Researcher: The target is a universal stress protein from Noviherbaspirillum, possibly just one domain. Where does our 68-residue minibinder sit?

Target: MFTRILLPTDGSQAARLASGAGIEFARQVHADIVGLFVAPLSHYPIYLESLPPTYLSDDEYRSSMKTAGETFLGQMRNAAQAADLKFLGDVTFADDTAAEILRTARRHACDLIFMGSHGQGGGAQLLPGSVTLKVLAGSHLPVMVYRQAEGEGKSG

Starting binder: MKDFFKKIAEEMLKIKEAYKNGELKKGEAEITIKLLSPKGATAKLQFYFNDDGYILAVVIIDAKKDDE

Modelled complex:
């Protein structure tokens, strides 16, 4: 049925839960996994409450983002390997995350996109995030949106 | 959940085939199918048809308490 699934992640706990479900989905249908981490192109000063703004050099910023992306994708790779699935990790830089997700799905010949209903934020029962909505609006592939149960920890 | 996601994938295929056969109207029609796993997890499947005839699936998996 499905042969290659794109799993985007932003490193959040919600994304890790969605990635776990996505790997289990891929295991049950015997699909390969492409993991994607998209970092912003631009970087700006870090403003702290009582400290002056701090800049990273372009090289420091890109190295930090690549290291973070590789860490999150490494966790996904380990889970995919434990499930006997082929895994390809991709760290990319773009300001339009949804467009990059769609482009990456096309570049790797994915036939399904599996993502969480919200990116960052504290596991609340929120409407789908803006990235998820933009992917749904622009996708020519099936998009599976994994959502945790509604309710504030008294779900079900 | 050994076959839970596989059953979801099979339902997606059924819906795609029904759409291909003209049994479903294209557009923004929403179809809700509720699945129950043997271990008490539930999924609510919602399907949308876009103008290109692709099926977009939104899966809502309800967590259940142990006492269910």
């Amino acid at each position: 049925m499905f042969t290659r699934i794109l799993l985007p992640t932003d490193g959040s706990q919600a994304a890790r839960l969605a990635s776990g479900a996505g790997i289990e989905f891929a295991r049950q249908v015997h699909a390969d996994i492409v993991g994607l981490f998209v970092a912003p192109l631009s970087h700006y000063p870090i403003y702290l409450e009582s400290l002056p703004p701090t800049y990273l050099s372009d090289d420091e910023y890109r190295s930090s983002m690549k290291t973070a992306g590789e860490t999150f994708l490494g966790q996904m790779r380990n889970a995919a390997q434990a499930a006997d699935l082929k895994f390809l990790g991709d760290v990319t830089f773009a300001d339009d995350t949804a467009a990059e997700i769609l482009r990456t799905a096309r570049r790797h010949a994915c036939d399904l996109i599996f993502m969480g209903s919200h990116g960052q934020g504290g596991g609340a029962q929120l409407l789908p995030g803006s990235v998820t909505l933009k992917v749904l609006a622009g996708s020519h592939l099936p998009v599976m949106v994994y959502r945790q149960a509604e309710g504030e920890g008294k779900s079900g | 959940m050994k076959d839970f996601f596989k059953k979801i994938a099979e339902e997606m295929l059924k819906i795609k085939e029904a759409y291909k056969n003209g049994e479903l109207k294209k557009g923004e029609a929403e179809i809700t199918i509720k699945l129950l796993s043997p271990k008490g997890a539930t999924a609510k499947l919602q399907f949308y048809f876009n103008d290109d005839g692709y099926i977009l699936a939104v899966v809502i998996i309800d967590a259940k308490k142990d006492d269910e």

Modeller: Its first helix lies against the target's N-terminus and the helix bearing F25 and Q28, while its third strand pairs with the target strand around V143 and V145. Every structure and outcome here is computed, so any verdict on binding is a prediction from a modelled interface.

Researcher: What does K16M do in the first helix?

Modeller: It scores above the start and becomes the running best. The lysine has no lasting contact, whereas methionine rests against target F2 and P142. A flexible, uncharged chain probably suits that nonpolar patch, although binder A57 loses a backbone hydrogen bond.

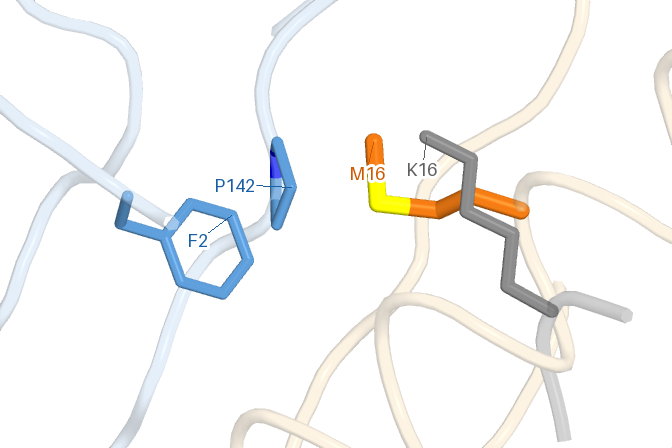
K16M beside target F2 and P142, with the old side chain gray, the new one orange and target residues blue. Each close-up shows one of several predicted models, with close polar atoms joined by dashes; the discussion ignores those that don't recur across predictions.

Researcher: And E10Y/A57V, in the helix and third strand?

Modeller: This mutant scores above the running best, and both mutations carry forward. Where alanine only grazes the target, valine meets target P142 and bonds to the V143 backbone. The binder resettles, with its V59 also pairing with the target strand. Y10 makes no lasting contact, so the strand-favoring valine is the likelier contributor, though neither is tested alone.

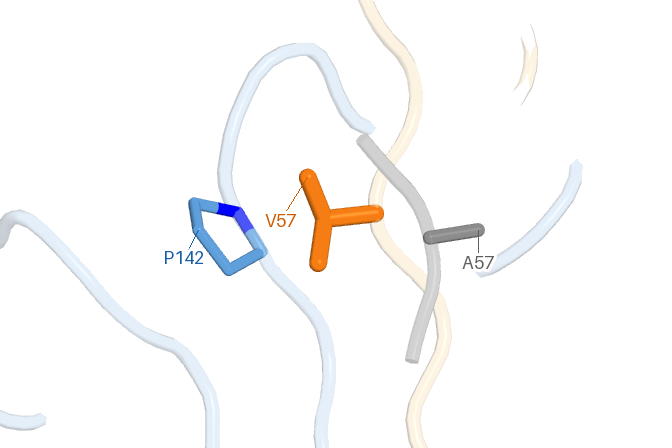
A57V near target P142, with the old binder laid onto the new pose.

Researcher: What about F4W/A9F, both in the helix?

Modeller: It scores far below the running best, and no reliable binding arrangement emerges. Binder F4 only brushes target Q28, but A9 sits against target F25. A ring there may crowd the helix, though the tryptophan could share the blame.

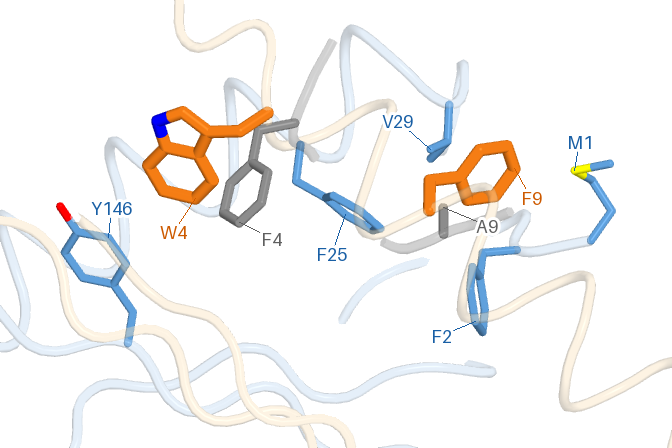
A9F and F4W with target M1, F2, F25, V29 and Y146.

Researcher: How does K6H/V57I fare?

Modeller: It scores about level, so the running best stays. Histidine keeps the helix's backbone hydrogen bond to target Q28, and isoleucine keeps valine's contacts with target P142 and V143. Backbone bonds can survive such swaps, which may explain the tie.

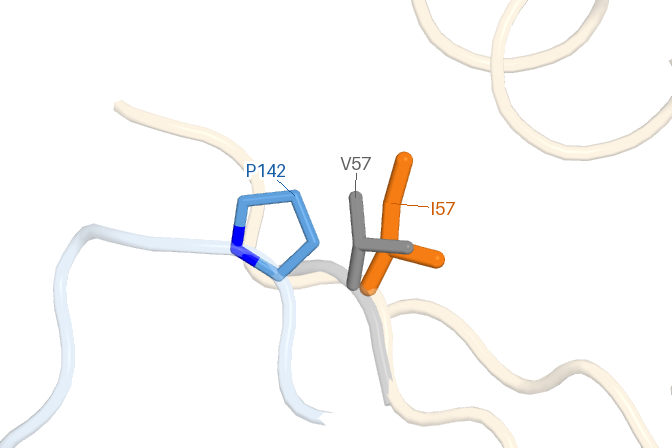
V57I beside target P142.

Researcher: And L56I/I61L, within the third strand?

Modeller: That pair scores below the running best. I56 reaches target L136, but L61 keeps only target Y146, losing isoleucine's contact with F114 and its backbone bonds to V145 and R147. The binder moves, and its D62 loses a salt bridge to target R147. Leucine's lower strand preference may contribute.

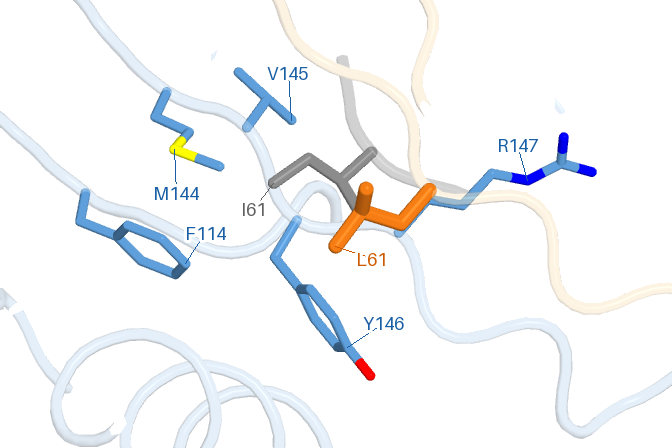
I61L with target F114, M144, V145, Y146 and R147.

Researcher: What happens with F4Y/A9V?

Modeller: The mutant scores far below the running best. Y4 finds no stable partner, and V9 adds target V29 to alanine's F25 contact. However, the binder shifts, pulling its L13 and M16 off target F2. Branched valine may fit this helix poorly, but its effect is not separable from tyrosine's.

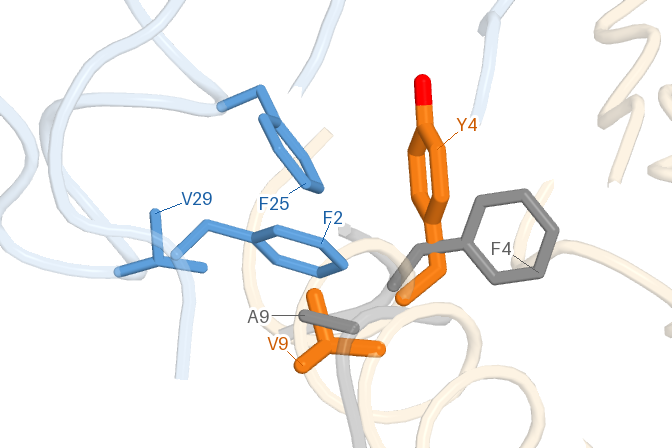
A9V and F4Y with target F2, F25 and V29.

Researcher: And Y48Q/D62E, in the second and third strands?

Modeller: Together they score above the running best and replace it. Position 48 stays off the interface. Aspartate's salt bridge to target R147 gives way to glutamate lying against target Y146, hydrogen bonding to it, and pairing with the R147 and A149 backbones. The strand realigns, so binder L56 takes over target P142 and V143 while V57 meets target L136. Glutamate's longer reach may help, though Y48Q could matter too.

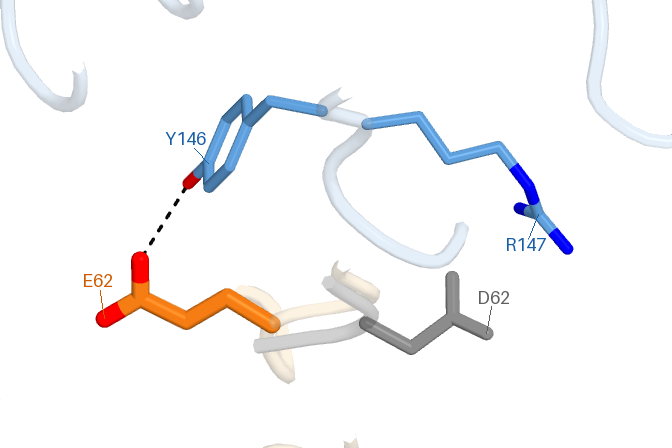
D62E with target Y146 and R147, the old binder laid onto the new pose.

Researcher: What of L56V/K65P, in the strand and the tail?

Modeller: It scores far below the new running best. Proline touches target Q148, A149 and G151, where lysine only skims Q148. But valine gives up leucine's hold on target P142 and V143, and binder V57 and V58 lose contacts as the binder moves. The added tail contacts apparently cannot compensate.

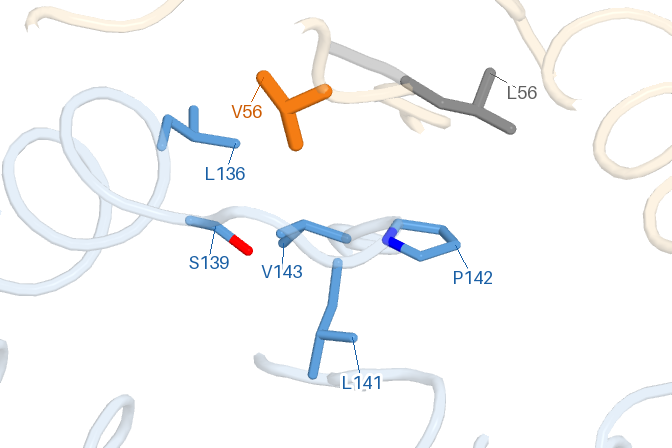
L56V with target L136, S139, L141, P142 and V143.

Researcher: How about K2S/A63E, in the end loops?

Modeller: This one scores far below the running best. Serine gains a backbone hydrogen bond with target Q28, which lysine only grazes. Glutamate, like alanine, hardly meets the target, and binder K64 leaves target Q148. These small changes don't explain so large a drop.

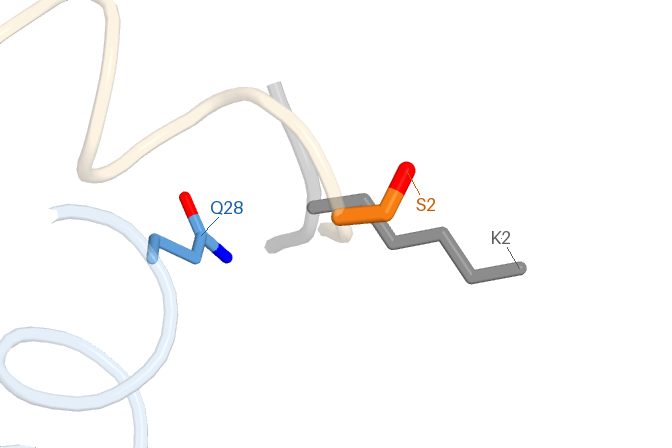
K2S beside target Q28.

Researcher: And K2S/L13Q?

Modeller: It scores below the running best. Serine now leans on target Q28. In the helix, leucine covers target M1 and F2, but glutamine keeps only M1, and binder L56 loses its strand contacts as the binder repositions. A polar amide probably suits the F2 ring poorly.

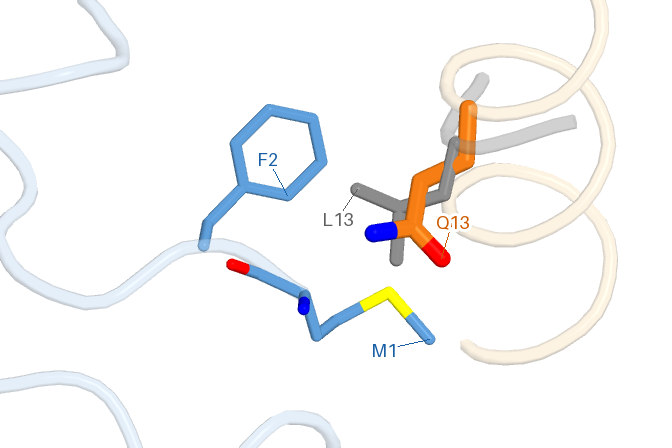
L13Q with target M1 and F2.

Researcher: What does L56V do alone?

Modeller: Alone, it scores below the running best. The target P142 contact and V143 backbone bond go again, and binder V57 and V58 slip. Valine seems too short to hold this alignment. The larger drop with K65P suggests that proline adds its own cost.

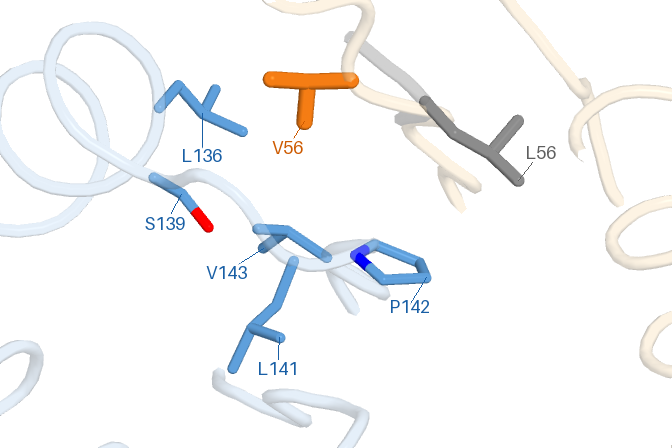
L56V amid target L136, S139, L141, P142 and V143.

Researcher: And A9L/A63E?

Modeller: That mutant scores far below the running best, with no dependable placement of the binder. It replaces the alanine against target F25 and the one near target Q148 and A149. Both mutants containing A63E fall steeply, which casts suspicion on it without isolating it.

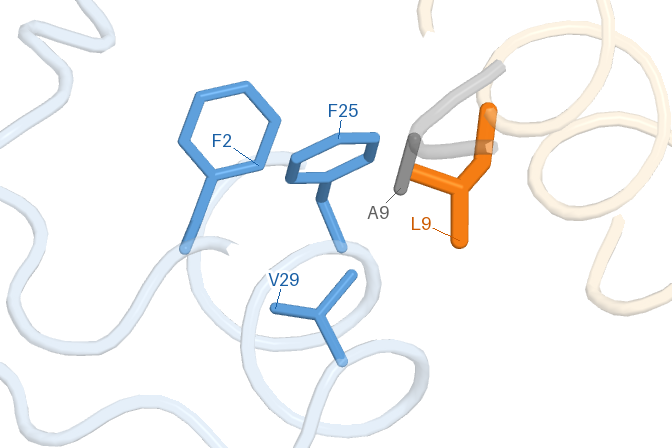
A9L with target F2, F25 and V29.

Researcher: How does A9L/L56V come out?

Modeller: It scores far below the running best. L9 reaches target F2 and V29 as well as F25, but V56 again lets go of P142. The binder shifts, bringing its K2 near the like-charged target R27. The drop exceeds that of L56V alone, so the extra bulk seems costly here.

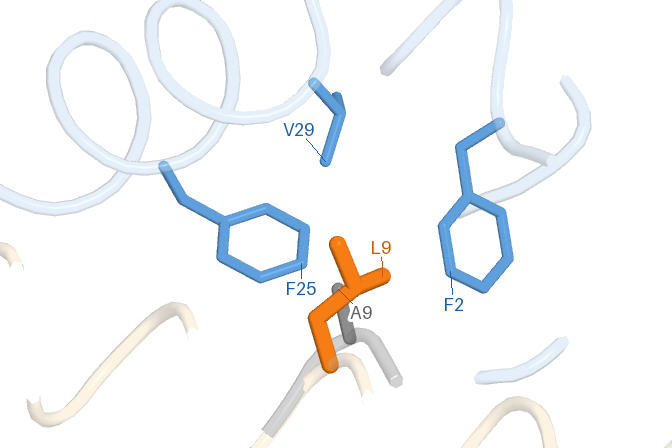
A9L among target F2, F25 and V29.

Researcher: And L13Q by itself?

Modeller: It scores below the running best. Glutamine again keeps target M1 and loses F2, while binder K64 leaves target Q148. This supports a nonpolar side chain at 13, and suggests K2S adds little to that earlier pair.

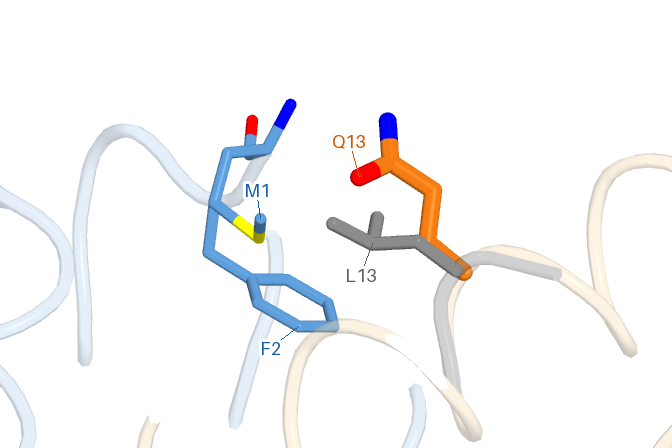
L13Q beside target M1 and F2.

Researcher: What about G40N/L56V?

Modeller: The pair scores far below the running best. Valine loses target P142 and the V143 bond as before. Position 40, in the second strand, is off the interface with either residue, so contacts don't explain the extra drop. The binder's own fold may prefer glycine.

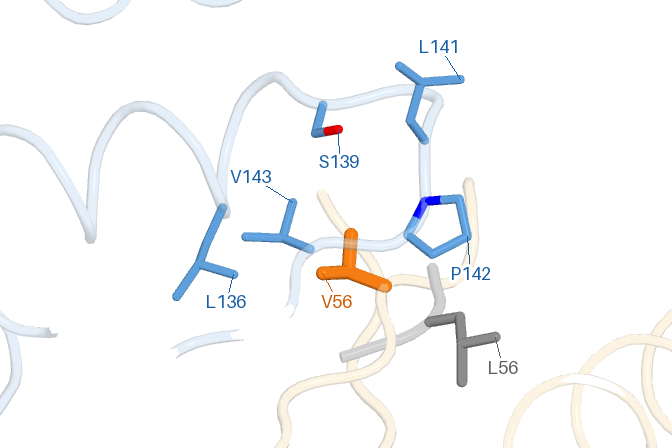
L56V near target L136, S139, L141, P142 and V143.

Researcher: And A9L/L13Q?

Modeller: It scores below the running best, much as L13Q does alone. L9 touches target F2, F25 and V29, while Q13 loses F2, and binder I60 leaves target F114 and M144. Leucine at 9 brings no rescue, but no clear extra penalty either, so its cost seems to depend on context.

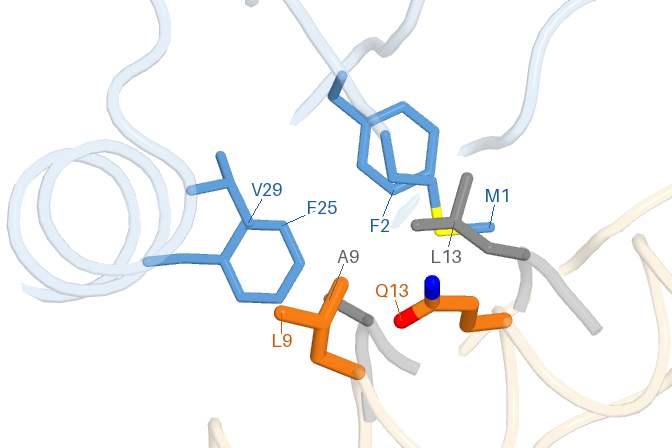
A9L and L13Q with target M1, F2, F25 and V29.

Researcher: Which design is best overall?

Modeller: The one carrying E10Y/K16M/Y48Q/A57V/D62E, which scores far above the start and has a confidently predicted interface.

Final binder: MKDFFKKIAYEMLKIMEAYKNGELKKGEAEITIKLLSPKGATAKLQFQFNDDGYILVVVIIEAKKDDE

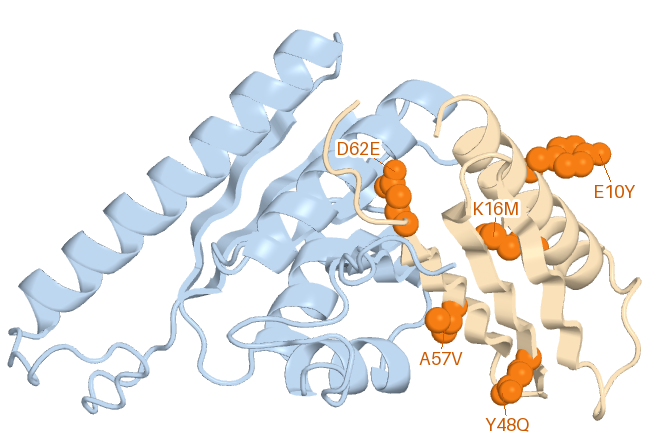
The final complex, with the target pale blue, the binder pale orange and side chains that differ from the start as orange spheres.

Researcher: So what does this target want from a binder?

Modeller: The predictions favor a nonpolar helix face beside a well-aligned strand. On the helix, aromatic F5 and small A9 meet target F25, while M12, L13 and M16 surround target F2. On the strand, they favor leucine at 56 against target P142, valine at 57 against L136, branched V58 and I60 over M144, isoleucine at 61, and glutamate at 62 against Y146. Backbone bonds run from target V143 to A149.

They disfavor lysine at 16, glutamine at 13 and valine at 56. On evidence from paired mutations only, also avoid larger residues at 4 and 9, asparagine at 40, leucine at 61, glutamate at 63 and proline at 65.